Interviewer: The target is a bacterial DUF433 domain-containing protein.

Target sequence: MKTKKNSSVISVDPEVLGGTPVFRGTRVPVERLFEYLEGSYSLKEFLDDFPSVKKEQAIKALKNAGKLLVA

Starting binder sequence: SLSRKERRKILFRMLMKFVIEILRALSPATTEAELANPGPPEEDRRAAAEAAAGQSHMMSRAEVRAGVEVLNDELEEEQ

Backbone model:
Amino acid sequence: MKTKKNSSVISVDPEVLGGTPVFRGTRVPVERLFEYLEGSYSLKEFLDDFPSVKKEQAIKALKNAGKLLVA
Amino acid sequence: SLSRKERRKILFRMLMKFVIEILRALSPATTEAELANPGPPEEDRRAAAEAAAGQSHMMSRAEVRAGVEVLNDELEEEQ
């Protein structure tokens, strides 16, 4: 059974883009999603440009960022 | 003069910019990441750089919380 310990959809690995936070299982920086949304692109446009990222991963990353910043 | 919708959009964009600043502080090689996964055109890169140079230190806890509420509302709409 998987544990809640590995709940992050974000991976930080020194061998992947020098330790840049990426969506788990991809080489797509999480920062890129936030740059898209800040620049008025939609979530759909981001997912179209980075098809290796699943919609659920992107949504979870946004939810996690919001919870950590408030908490 | 600002409508509720416009205020919510502003808070959302401020929160996105704030998160970008945090992520860049955690990322030692943004240039390397850009080479591997190029983002949108030059215009958007310049806008993002200007936003990152913006005043992330200016967000209060109340502003962060309000922005998170907007984010959560948007995420429920996407589901």

All structures and outcomes here come from computation rather than from measurement.

The first step changes the binder by R13N+T30I. What happens?

Designer: Predicted affinity falls sharply. In the starting binder, R13 on helix 1 hydrogen-bonds to target S40, while T30 on helix 2 has no stable contact. The variant cannot be placed reliably on the target. Asparagine may be too short to reach the serine, but the two changes come together, so neither can take the blame alone.

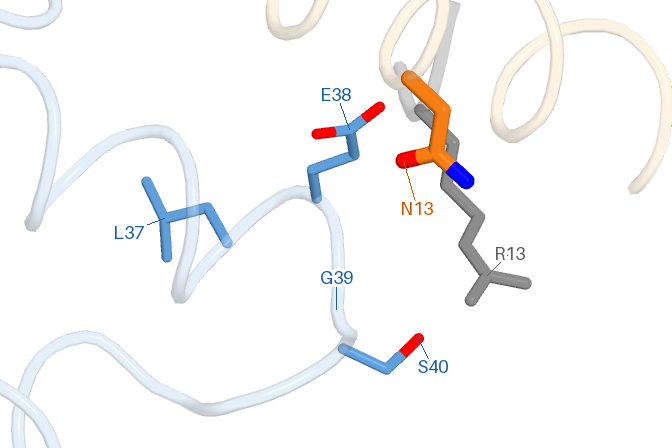
Binder change R13N near target L37, E38, G39 and S40, with the old side chain gray, the new one orange and target residues blue. Only one of the repeated predictions is pictured each time, with dashes for its possible hydrogen bonds; a bond that most other predictions lack is treated as absent in the text.

Interviewer: What about F18V+N37Q, again on the starting binder?

Designer: It ranks lower. Binder F18, on helix 1, rests against target L69, and the binder's loop residue N37 has no lasting partner. No dependable binding mode emerges for the variant. Shrinking an aromatic ring to valine plausibly leaves the leucine less covered, though N37Q could also contribute.

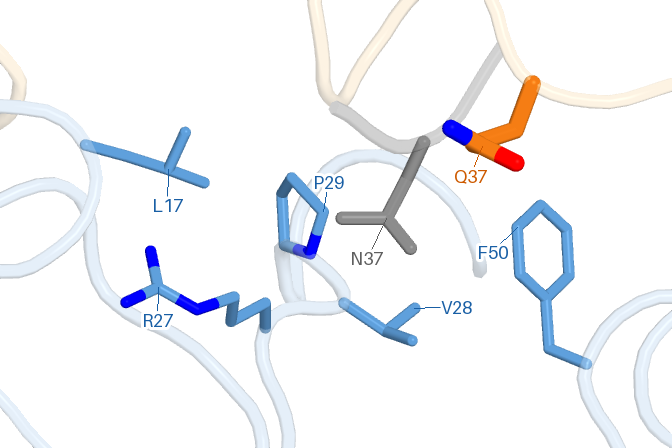
Binder change N37Q, with target L17, R27, V28, P29 and F50.

Interviewer: How does L75D fare?

Designer: It is computed to be strongly unfavorable. L75 on binder helix 4 nestles among target I59, L62 and K63, and with aspartate the complex becomes uncertain. The likely cost is putting a short, charged group against mostly nonpolar surface, even with a lysine nearby.

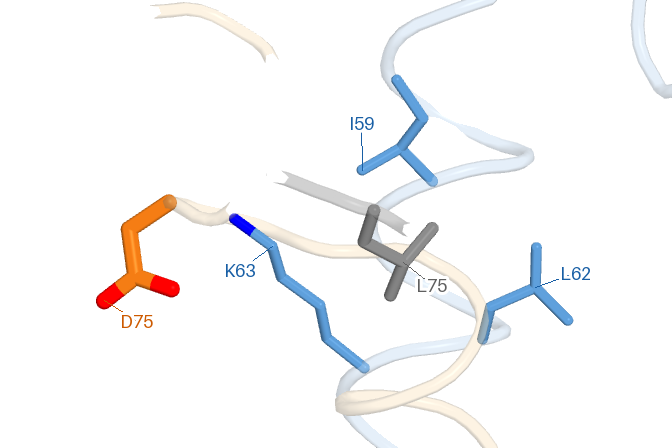
The L75D variant laid onto the earlier pose, beside target I59, L62 and K63.

Interviewer: And P40Y, in a binder loop?

Designer: That ranks far lower. Binder P40 makes no consistent contact with the target, and the variant has no reliable placement, so contacts don't explain the result. Proline restricts the backbone and may help hold this loop in shape.

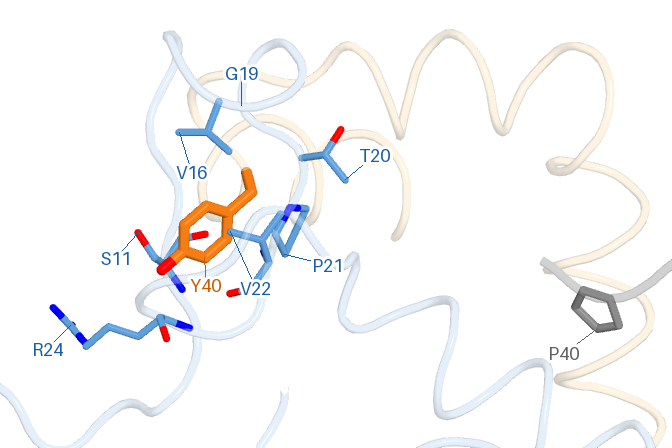
The P40Y variant laid onto the earlier pose, with target residues including V16, G19, T20 and P21.

Interviewer: What does L23H do on binder helix 1?

Designer: Predicted affinity falls steeply. The leucine lies against target E31 and F34, whereas the histidine variant finds no convincing fit. A flat, polar ring is probably a poor substitute for an aliphatic side chain beside that phenylalanine.

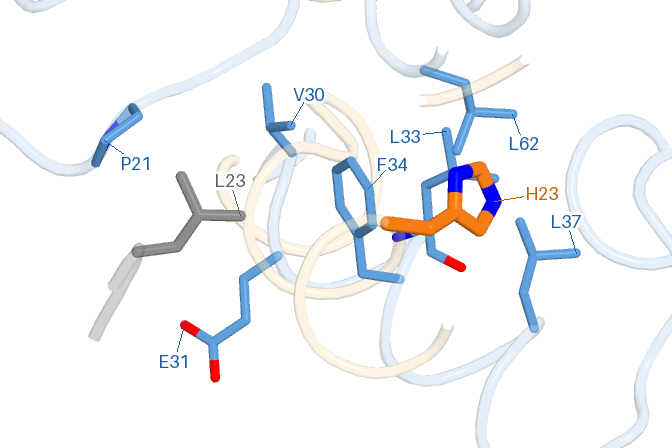
The L23H variant laid onto the earlier pose, with target residues including V30, E31 and F34.

Interviewer: How does A29E+G39N compare?

Designer: The pair is computed to be highly unfavorable, so the start remains the running best. Binder A29 on helix 2 only grazes target L17 and T20, and binder G39, in a loop, has no stable contact. The variant's placement is uncertain. Glutamate might crowd the target, or the loop might need glycine's flexibility, but this step cannot separate those ideas.

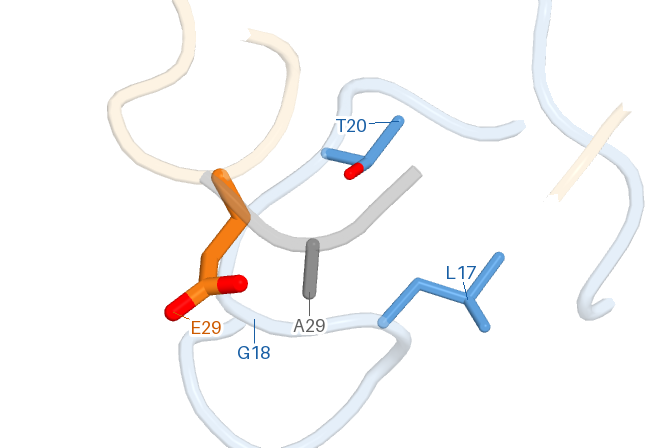
Binder change A29E near target L17, G18 and T20.

Interviewer: What happens with I20R?

Designer: Predicted affinity rises, and I20R is carried forward. On binder helix 1, the isoleucine touches target E31, F34, E35 and E38, a largely acidic patch. Arginine still lies along E31 and E35 and adds a salt bridge to E38, so matching the charge is the likely benefit. Elsewhere, binder M16 gains contact with target L62, binder K17 with target E38, and binder V19 with target A65.

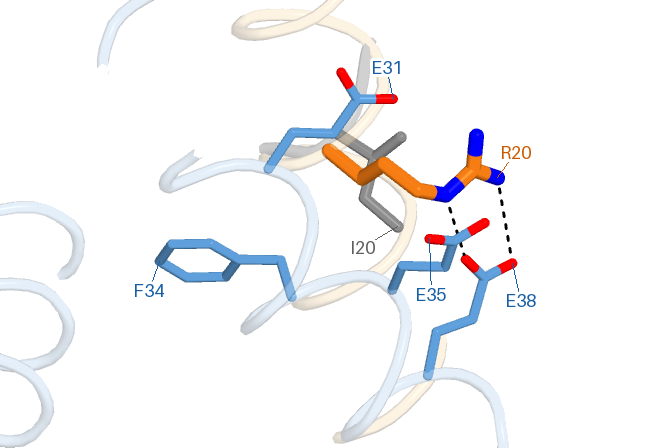
Binder change I20R among target E31, F34, E35 and E38.

Interviewer: On that running best, what does V64E do?

Designer: It ranks much lower. V64 on binder helix 4 sits against target L69, and the glutamate variant yields no trustworthy complex. A leucine offers a carboxylate nothing in return for shedding its water, which probably explains the loss.

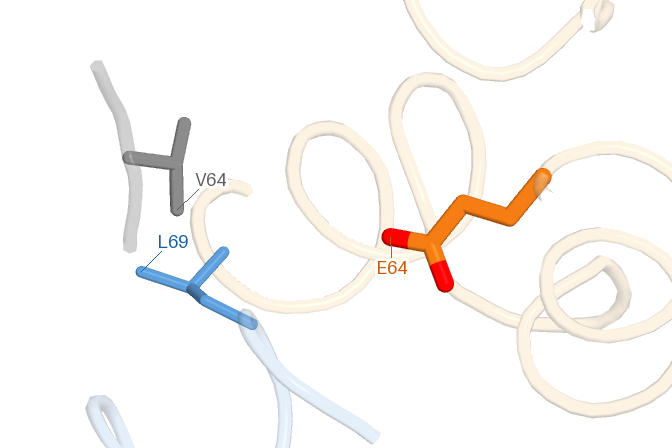
The V64E variant laid onto the earlier pose, beside target L69.

Interviewer: And P28A+Q79K?

Designer: Predicted affinity falls. P28 on binder helix 2 touches target G19, and Q79 at the binder's tail leans on target I59. Neither replacement keeps a stable contact. Either loss, or both, could be responsible.

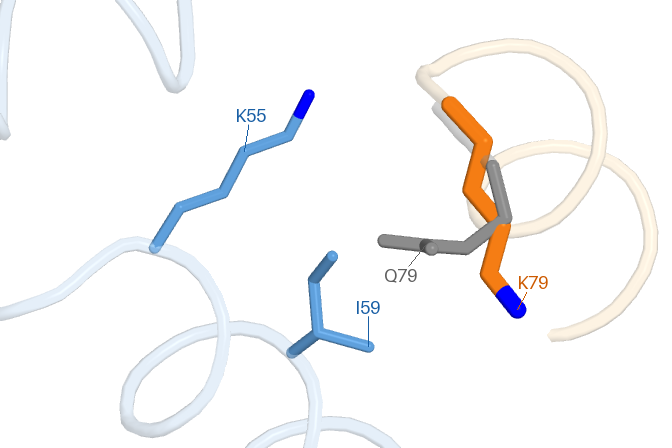
Binder change Q79K near target K55 and I59.

Interviewer: What comes of R24K?

Designer: It ranks about the same, so the running best keeps arginine. R24 on binder helix 1 both lies against target E31 and forms a salt bridge with it. Lysine retains the contact without the bridge, suggesting that this particular bridge adds little, at least while a positive charge stays nearby.

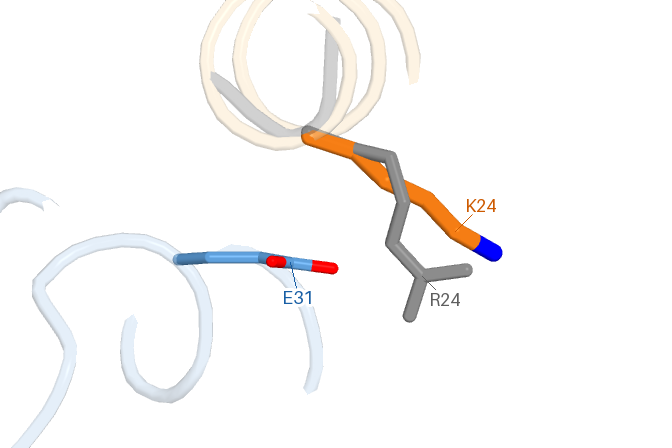
Binder change R24K beside target E31.

Interviewer: How about V19R on the same helix?

Designer: It is computed to be very unfavorable. Binder V19 fits against target F34 and A65, and with arginine no reliable arrangement appears. Although it neighbors binder position 20, it faces nonpolar residues, where a long, charged side chain is presumably hard to accommodate.

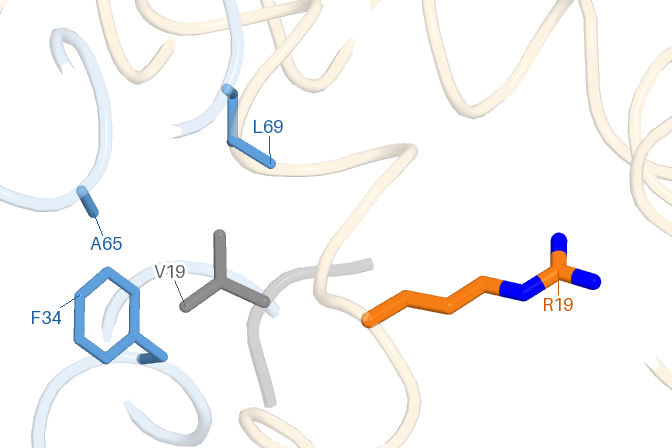
The V19R variant laid onto the earlier pose, with target F34, A65 and L69.

Interviewer: What does R13K give?

Designer: Predicted affinity is essentially unchanged, and the change is not kept. Binder R13 touches target E38 and hydrogen-bonds to target S40. Lysine gives up the glutamate contact but keeps the hydrogen bond and settles against the serine. Either long, basic side chain seems adequate here.

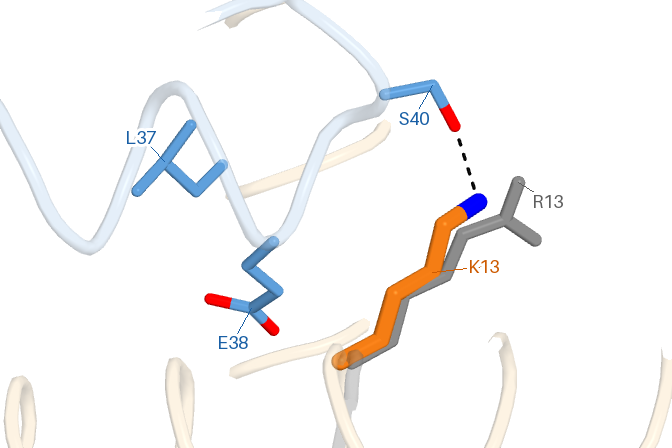
Binder change R13K near target L37, E38 and S40.

Interviewer: And V19I+E50D?

Designer: The pair ranks higher, and both changes join the running best. Binder I19 keeps valine's contacts with target F34 and A65 and also reaches target L69. Position 50, on binder helix 3, has no lasting contact before or after. Meanwhile binder E32 picks up target L17, and binder L15 loses target L69. Isoleucine's extra carbon may fill the nonpolar space better, but no variant isolates it from E50D.

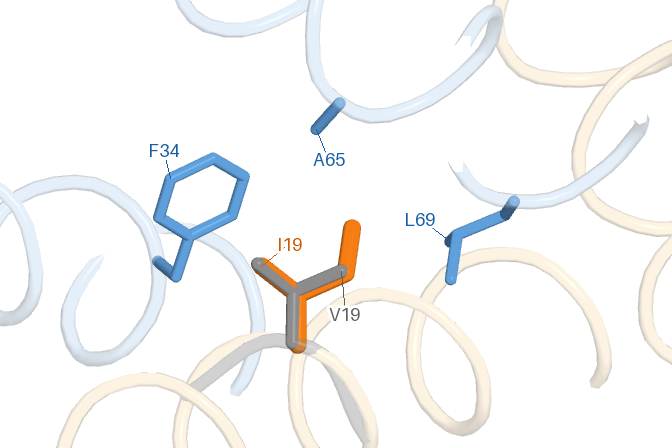
Binder change V19I with target F34, A65 and L69.

Interviewer: What is the effect of A36G?

Designer: It is computed to be roughly neutral, and alanine stays. A36 on binder helix 2 only brushes target L17 and R27, and glycine has no stable partner. Binder E78 gains a backbone hydrogen bond to target K55, with no evident net benefit. The alanine's methyl group appears to matter little.

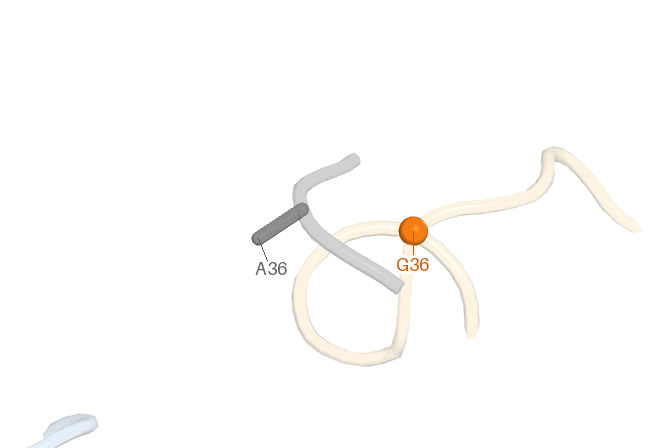
Binder change A36G, with the old binder laid onto the new pose and no target residue close enough to draw.

Interviewer: How does E34V fare, also on binder helix 2?

Designer: Predicted affinity rises sharply, and E34V is carried forward. The glutamate has no consistent contact, whereas valine meets target L68, a natural partner for a nonpolar side chain. The binder also shifts on the target. Its R20 gains a salt bridge to target E31 and contact with target F34, and its P28 reaches target V12. Binder L23 loses target V30 and E31, and binder E32 loses target L17. The benefit may reflect both the covered leucine and the new seating.

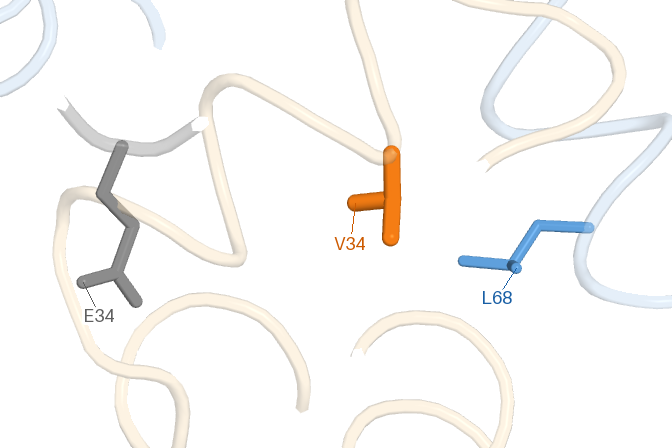
Binder change E34V beside target L68, with the old binder laid onto the new pose.

Interviewer: What about K17R+E32A?

Designer: The ranking hardly moves, so neither is kept. On binder helix 1, R17 adds a salt bridge to target E38, which the lysine already touches. On binder helix 2, E32 contacts target I10 and V12, while alanine retains only I10. Binder A36 also gains a backbone hydrogen bond to target N64. Gains and losses may cancel, or each may be minor.

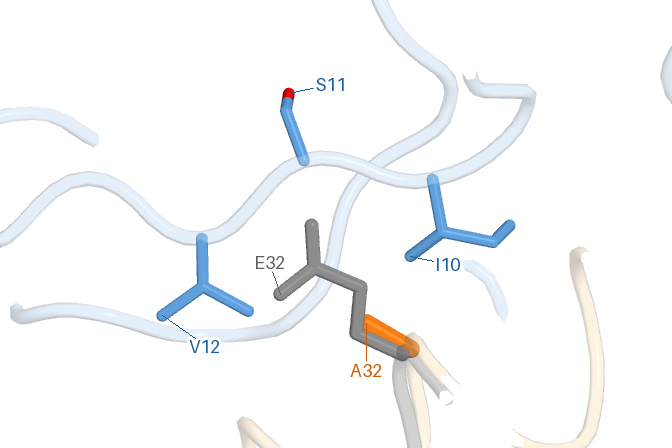
Binder change E32A near target I10, S11 and V12.

Interviewer: And P38D?

Designer: Predicted affinity stays about level, and the running best keeps proline. In its binder loop, P38 just skims target N64 and K67. Aspartate forms salt bridges with target K4 and K67, and binder A36 gains contact with target I10. These additions bring no clear advantage, perhaps because water competes for the charges or the loop loses rigidity.

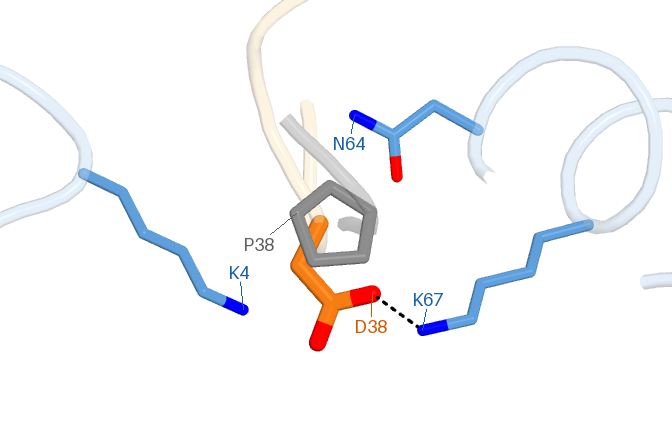
Binder change P38D with target K4, N64 and K67.

Interviewer: Which design ranks highest overall?

Designer: The one carrying V19I+I20R+E34V+E50D. It ranks far higher than the start, and its interface is predicted with confidence.

Final binder sequence: SLSRKERRKILFRMLMKFIREILRALSPATTEAVLANPGPPEEDRRAAADAAAGQSHMMSRAEVRAGVEVLNDELEEEQ

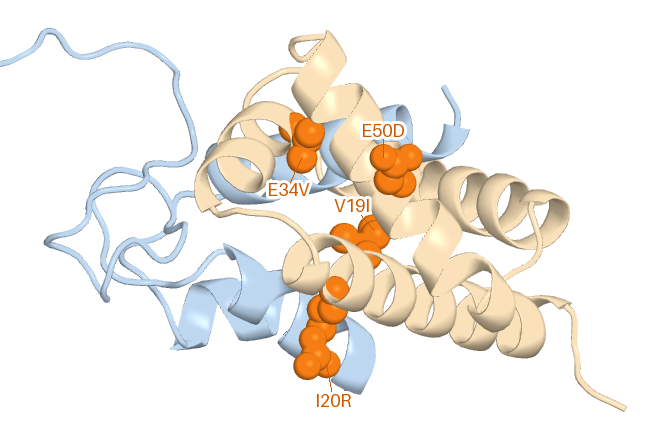
The whole final complex, with the target pale blue, the binder pale orange and the side chains changed by V19I+I20R+E34V+E50D as orange spheres.

Interviewer: So what does this target want from a binder?

Designer: The predictions favor a broad nonpolar face with positive charge alongside it. On binder helix 1, F12, M16, I19 and L23 together cover target F34, L37, L62 and A65, while binder L15, F18 and I19 gather around target L69. On binder helix 4, V64, V68, L71 and L75 follow the target helix from I59 to V70. Valine at binder position 34 extends the nonpolar face to target L68.

For the target's acidic E31, E35 and E38, the predictions favor arginine at binder position 20. Binder positions 13 and 24 accept either arginine or lysine, and the variants with extra salt bridges from binder positions 17 and 38 rank no higher.

They disfavor charged or polar side chains in the nonpolar face, as with arginine at binder position 19, histidine at 23, glutamate at 64 and aspartate at 75. Paired changes suggest more tentative caution about shortening binder R13 or F18. They also favor keeping binder P40 over tyrosine, even though that proline has no stable contact with the target.